Scientist: The target is the acid stress chaperone HdeA from Gammaproteobacteria.

Target sequence: MKKLTLALFISGFALSAQASEYPAKCKELIDLTFEAAELQPEIKAQLGMTKEEMLKVSEDAWKTMSDADKQSALAGCKAAAEQQKQVVEALKAQKK

Starting minibinder: NIIEEVKFIISIVEKNIDKASIGVLVFFFFKVFQLYQQLILKEENEEEEELIKKLEKLLKKLVKKLKKHLKQ

Backbone model:
Amino acid sequence: MKKLTLALFISGFALSAQASEYPAKCKELIDLTFEAAELQPEIKAQLGMTKEEMLKVSEDAWKTMSDADKQSALAGCKAAAEQQKQVVEALKAQKK
Amino acid sequence: NIIEEVKFIISIVEKNIDKASIGVLVFFFFKVFQLYQQLILKEENEEEEELIKKLEKLLKKLVKKLKKHLKQ
Repeated sequence: MKKLTLALFISGFALSAQASEYPAKCKELIDLTFEAAELQPEIKAQLGMTKEEMLKVSEDAWKTMSDADKQSALAGCKAAAEQQKQVVEALKAQKK
Repeated sequence: NIIEEVKFIISIVEKNIDKASIGVLVFFFFKVFQLYQQLILKEENEEEEELIKKLEKLLKKLVKKLKKHLKQ
């Protein structure tokens, strides 16, 4: 929680003209999350939500968040999407 | 180390899940899911298997809470 996430998200928001809409990076995270689940049958079986349901609840949550929380969430989405890309790539390599 | 991170996140989620805002619940979902994925790919012993089961339980609880929001 300490230093590494707070500094990153503040500089990013200074450039945002329309931060009210759900960020593309957060949509990307959702897409990658469900792509990974499709590659892992045991994980897919444990999910109880569709991608559309997850997107809806995530968009609703975004609308309730303060500007500071939105900045943290965006930074989190960027970091998590990158990690999820690596997971998806590793799963594809493992399956071959 | 992923084992220590998993233990830390389980502790945080368990402590806060009942009072968490919808935004925090979404964050918990993605973090728990990522750790669950990584641990399943790594699983080599009983400690990891036990942690995987805890993550599964938390993931189900998080999904239930998120879906409750959708029904409102």

All structures and binding changes here are computed predictions, not measurements.

Are V to L at position 63 and L to F at position 70 of the binder tolerated without loss of affinity?

Colleague: No, predicted affinity falls sharply. In the binder's third helix, L63 trades the target's G48 for L47, while F70 keeps leucine's partners, the target's E53, K56 and V57. Binder residues I22, V26 and L66 each lose some packing, so the added bulk may disturb the surrounding fit. The starting design remains the running best.

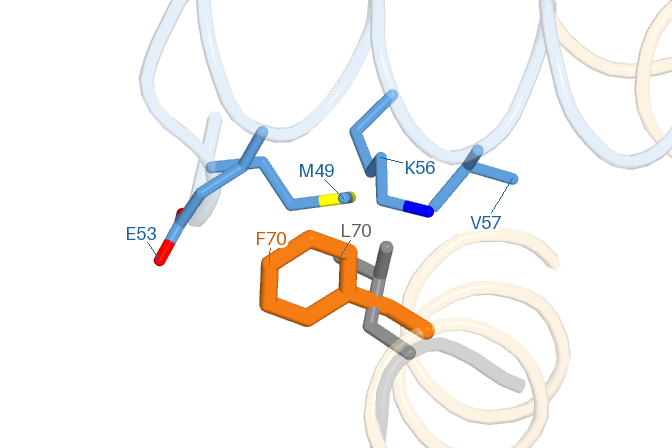
L to F at position 70, with the old side chain gray, the new one orange, and target residues M49, E53, K56 and V57 blue. Dashes in these pictures mark polar contacts in a single prediction; the description keeps to bonds found in a majority of the models.

Scientist: What's the binding verdict on K to L at position 60 with V to I at position 63?

Colleague: Indifferent: no real change is predicted. L60 rests against the target's Q46, which lysine only grazes, and I63 exchanges the target's G48 for L47. Binder E56 also gains a hydrogen bond to Q46, but these shifts bring no net benefit, and neither mutation is kept.

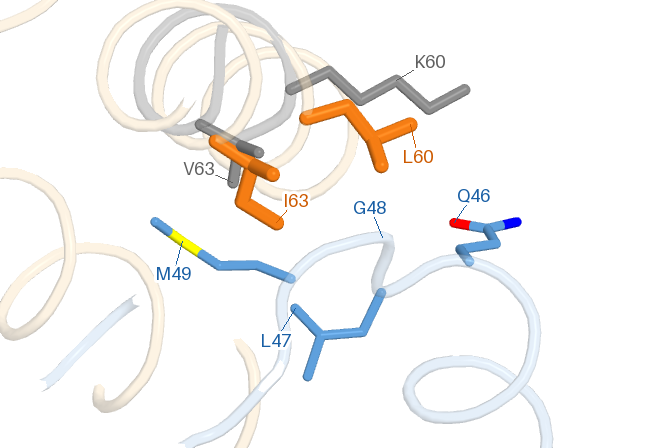
K to L at position 60 and V to I at position 63, near target residues Q46 through M49.

Scientist: Does G to A at position 23 with V to I at position 63 reduce binding to the target?

Colleague: No, it increases predicted binding, and this mutant becomes the running best. In the binder's second helix, glycine only brushes the target's A61, whereas alanine reaches its M65 and generally suits a helix better. I63 adds the target's L47 while retaining G48 and M49. Both small additions may improve the hydrophobic fit, though neither is tested alone.

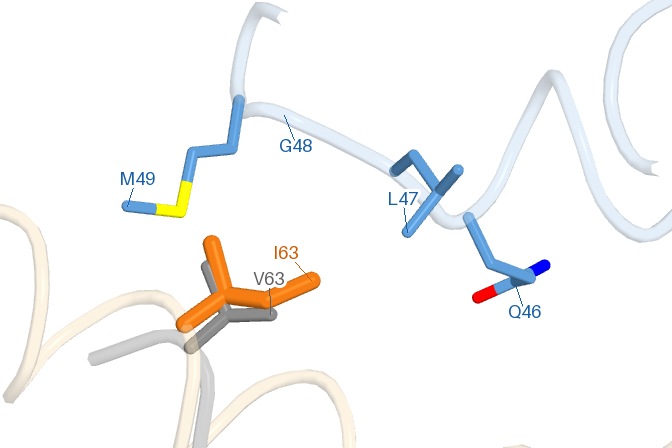
V to I at position 63, beside target residues Q46, L47, G48 and M49.

Scientist: Would ordering I to P at position 63 with L to G at position 70 give me a better binder than I have now?

Colleague: No, a much worse one is predicted. P63 loses the target's L47, G70 gives up its E53, K56 and V57, and binder H69 loses its hydrogen bond to target D60. Proline and glycine both tend to destabilize helices, which may compound the lost packing.

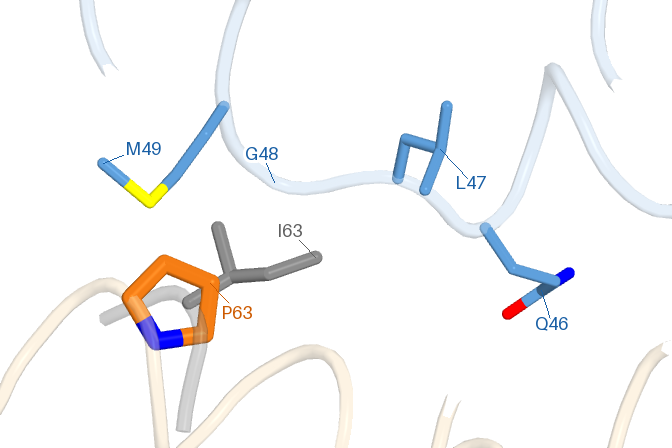
I to P at position 63, beside target residues Q46, L47, G48 and M49.

Scientist: Are K to E at position 68 and K to N at position 71 tolerated?

Colleague: Yes, with predicted affinity about unchanged. Neither position at the end of the third helix makes lasting contact with the target, before or after, which probably explains why charge matters little here. The running best stays as it is.

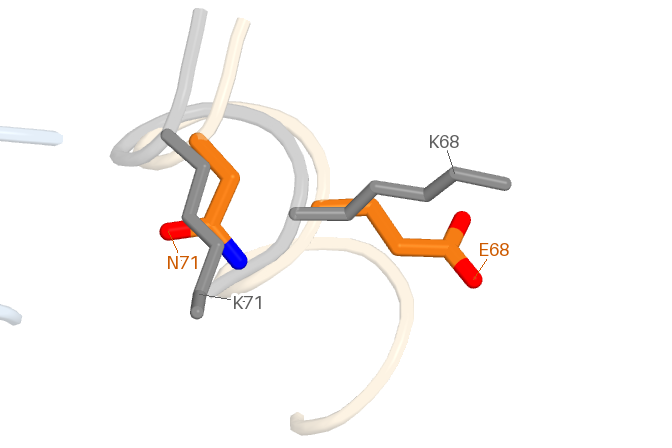
K to E at position 68 and K to N at position 71, with no target residue close enough to draw.

Scientist: What's the verdict on F to W at position 27 with F to K at position 33?

Colleague: Unfavorable: far weaker predicted binding. In the second helix, F27 has no stable target partner, while F33 lies against the target's T33 and I43. The mutant cannot be placed reliably, so its contacts are unknown. Putting a charge into that largely nonpolar patch is a plausible cost, but W27 could contribute too.

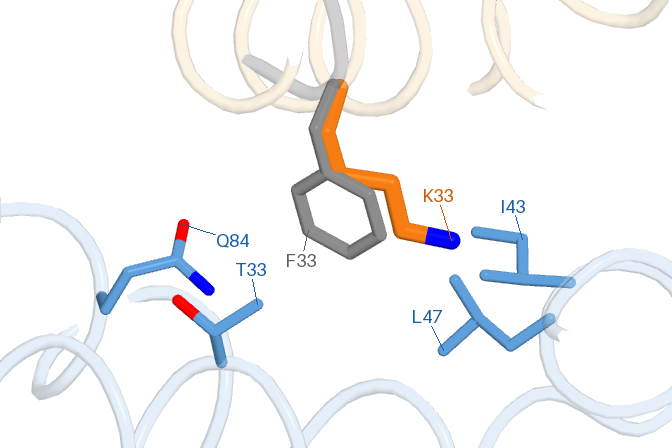
F to K at position 33, laid onto the earlier design's pose, with target residues T33, I43, L47 and Q84.

Scientist: Does Q to Y at position 34 with E to R at position 43 reduce binding?

Colleague: No, modelled binding increases, and both mutations join the running best. Position 34, in the second helix, swaps a hydrogen bond to the target's Q83 for packing against Q83 and V87. In a binder loop, R43 forms a salt bridge with target E42, where glutamate has no steady partner. The broad ring, the complementary charge or both could account for the gain.

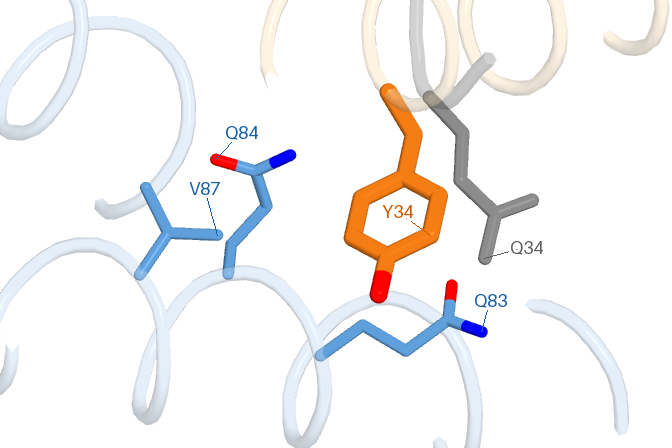
Q to Y at position 34, with target residues Q83, Q84 and V87.

Scientist: Would N to S at position 1 with Q to L at position 38 give me a better binder?

Colleague: No, an equivalent one is expected, so neither is carried forward. The binder's first residue stays unengaged, and position 38 only skims the target's V87 either way. Some packing appears elsewhere, including binder L41 against target L91, without a clear benefit.

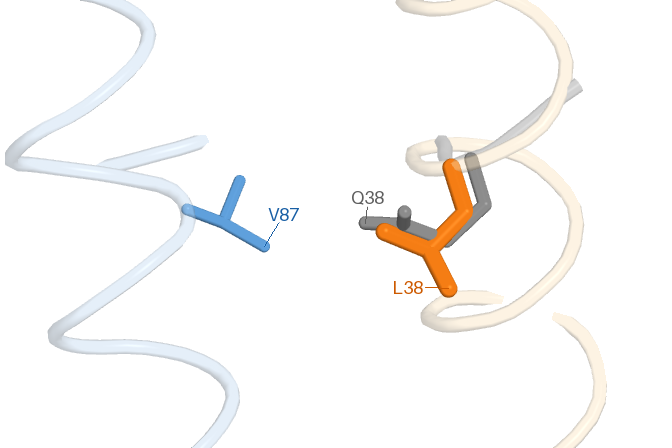
Q to L at position 38, near target residue V87.

Scientist: Can the binder take V to A at position 26 and F to Y at position 30 without losing affinity?

Colleague: No, the predicted loss is large. In the second helix, A26 no longer reaches the target's M54 and S58. Y30 gains a hydrogen bond to S58 and keeps target L29 and M54, but loses I30 and T33. The polar bond apparently cannot make up for the packing lost at both positions.

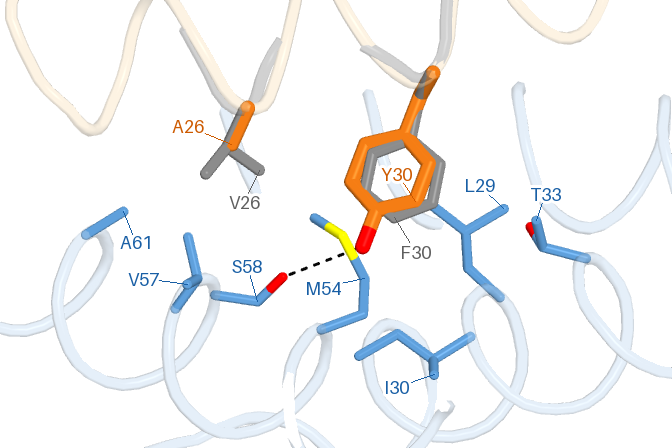
V to A at position 26 and F to Y at position 30, with target residues including L29, I30, T33, M54 and S58.

Scientist: What's the binding verdict on K to E at position 67 with L to I at position 70?

Colleague: Unfavorable: binding is predicted to weaken. Binder K67 forms a salt bridge with the target's E53 and a hydrogen bond to its G48 backbone. Glutamate loses both and sets a negative charge near E53, which is probably repulsive. I70 also loses the target's K56, so the cost may be shared.

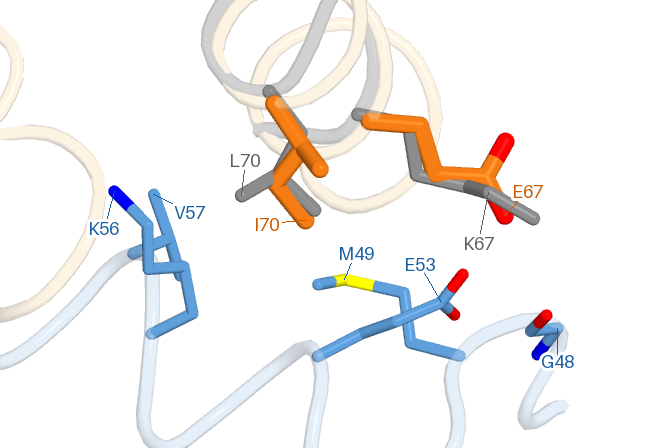
K to E at position 67 and L to I at position 70, with target residues G48, M49, E53, K56 and V57.

Scientist: Does V to T at position 26 with Q to W at position 37 reduce binding?

Colleague: Yes, it greatly reduces predicted binding. In the second helix, W37 spreads over target residues including A36, A37, V87 and L91, but gives up glutamine's hydrogen bonds to target Q40 and Q84. The more polar T26 keeps the target's M54 and loses S58. Wider contact does not seem to compensate for the interactions given up.

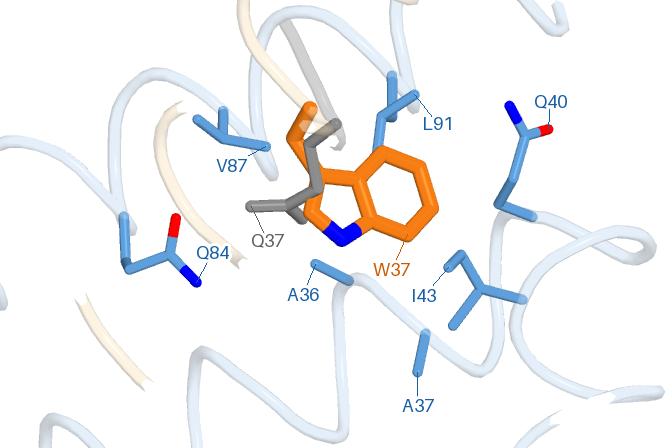
Q to W at position 37, among target residues A36, A37, Q40, I43, Q84, V87 and L91.

Scientist: Would ordering F to V at position 30 with Q to W at position 38 improve on what I have?

Colleague: No, expect a far worse binder. F30 spans the target's L29, I30, T33 and M54, while valine reaches only L29. W38 picks up target Q86, V87 and A90, but binder Q37 loses its hydrogen bond to target Q40. An underfilled hydrophobic patch at position 30 is a likely contributor.

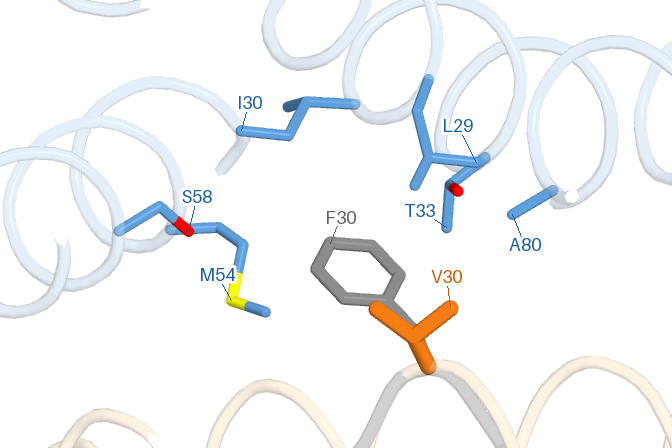
F to V at position 30, with target residues including L29, I30, T33 and M54.

Scientist: Are F to N at position 29 and L to A at position 70 tolerated?

Colleague: No, computed affinity drops steeply. F29, in the second helix, covers the target's L47 and M54, whereas asparagine hardly reaches M54. A70 retains only glancing contact with target K56 and V57. Both mutations remove nonpolar surface, probably loosening the hold of both helices.

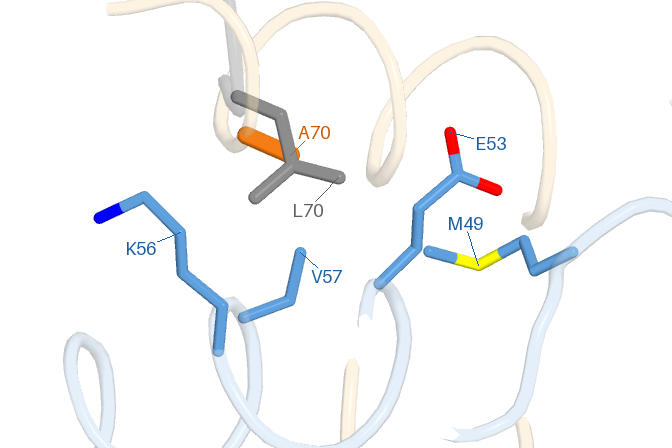
L to A at position 70, with target residues M49, E53, K56 and V57.

Scientist: What's the verdict on F to L at position 33 with Q to N at position 37?

Colleague: Unfavorable: much weaker modelled binding. L33 keeps the target's T33 but loses I43 and L47. N37 touches target I43 and V87 without hydrogen bonding to Q40 or Q84. Each mutation preserves the general chemistry, which suggests that reach and shape matter here too.

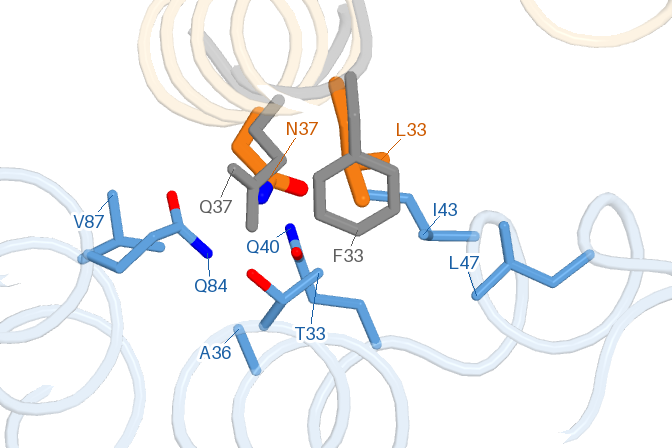
F to L at position 33 and Q to N at position 37, with target residues including T33, Q40, I43, L47 and Q84.

Scientist: Does F to L at position 29 with K to L at position 60 reduce binding?

Colleague: Yes, predicted binding declines. L29 holds on to the target's M54 but not L47, and L60 cannot make the hydrogen bond that K60 now makes to target Q46. Binder E56 loses its bond to Q46 too. L60 appears in an earlier neutral mutant, but lysine lacks that bond in the starting design, so either mutation could matter here.

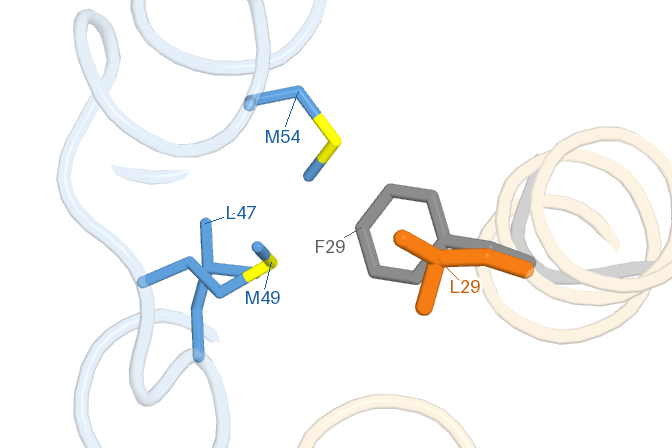
F to L at position 29, with target residues L47, M49 and M54.

Scientist: Would R to Y at position 43 with L to P at position 70 give me a better binder?

Colleague: No, the prediction is a far worse one. Y43 loses the salt bridge to target E42, P70 loses its hold on target E53, K56 and V57, and binder H69 lets go of target D60. Proline may distort the end of the helix, adding to the cost of the missing charge.

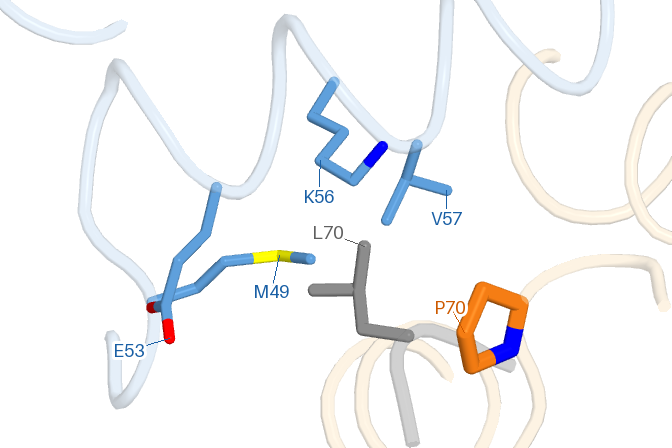
L to P at position 70, with target residues M49, E53, K56 and V57.

Scientist: Does affinity hold with F to S at position 30 and Q to Y at position 37?

Colleague: No, predicted affinity is far lower. The mutant's placement is too uncertain to read new contacts from. Serine removes the ring that covers the target's L29, I30, T33 and M54, and tyrosine may be unable to reproduce glutamine's bonds to target Q40 and Q84.

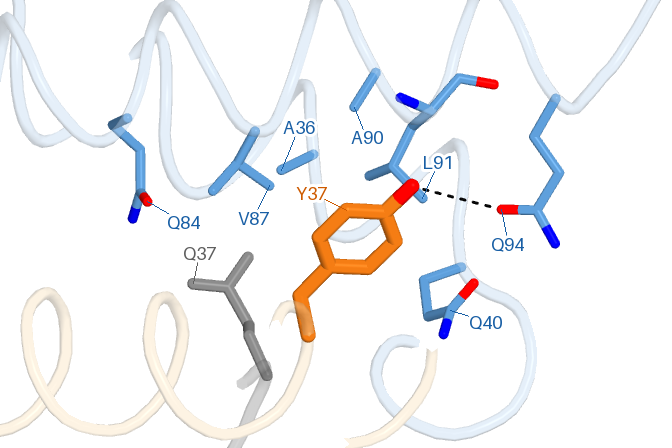
Q to Y at position 37, with target residues including A36, Q40, Q84, V87 and L91.

Scientist: What's the binding verdict on F to Y at position 30 with K to Y at position 67?

Colleague: Unfavorable: much weaker binding is expected. Y30 again loses the target's I30, hinting that a hydroxyl fits this nonpolar patch poorly. Y67 stays against target M49 but gives up the salt bridge to E53 and the bond to the G48 backbone. Their separate costs are unknown.

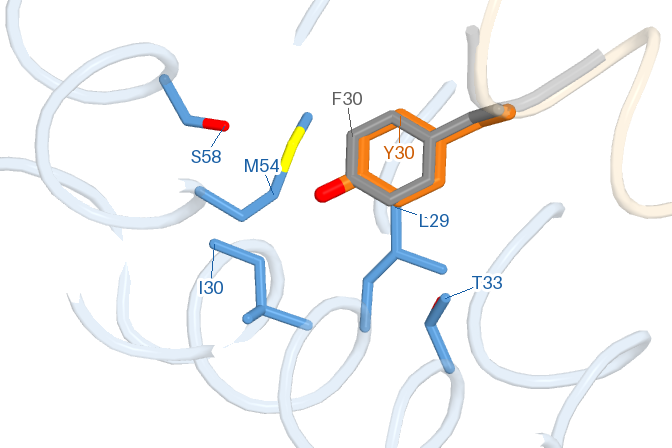
F to Y at position 30, with target residues L29, I30, T33, M54 and S58.

Scientist: Which design is best overall?

Colleague: The one carrying G to A at position 23, Q to Y at position 34, E to R at position 43 and V to I at position 63. It is predicted to bind far better than the start, with a confidently modelled interface.

Final sequence: NIIEEVKFIISIVEKNIDKASIAVLVFFFFKVFYLYQQLILKRENEEEEELIKKLEKLLKKLIKKLKKHLKQ

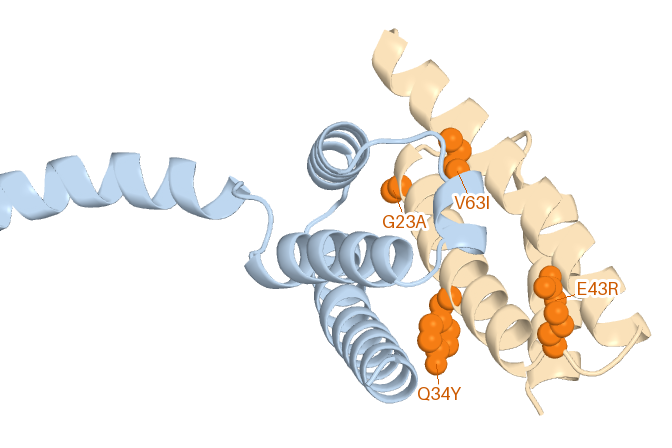
The final complex, with the target pale blue, the binder pale orange and side chains that differ from the start as orange spheres.

Scientist: So what does this target want from a binder?

Colleague: The predictions favor a hydrophobic center, with phenylalanines at binder positions 29, 30 and 33 covering the target's L29, I30, T33, I43, L47 and M54. Around it they favor closely fitting aliphatic side chains: A23 against target M65, V26 against M54 and S58, I63 against L47 through M49, and L70 against E53, K56 and V57.

At the edges, they favor binder Q37 hydrogen bonding to target Q40 and Q84, binder Y34 lying on target Q83 and V87, and positive charges at binder positions 43 and 67 facing target E42 and E53. Binder positions 1, 68 and 71 look permissive.

Because the mutations come in pairs, each single-position preference is an inference. The predictions argue against shrinking the central rings or making them polar, resizing Q37 or L70, removing those positive charges, and putting proline or glycine on the third helix's binding face.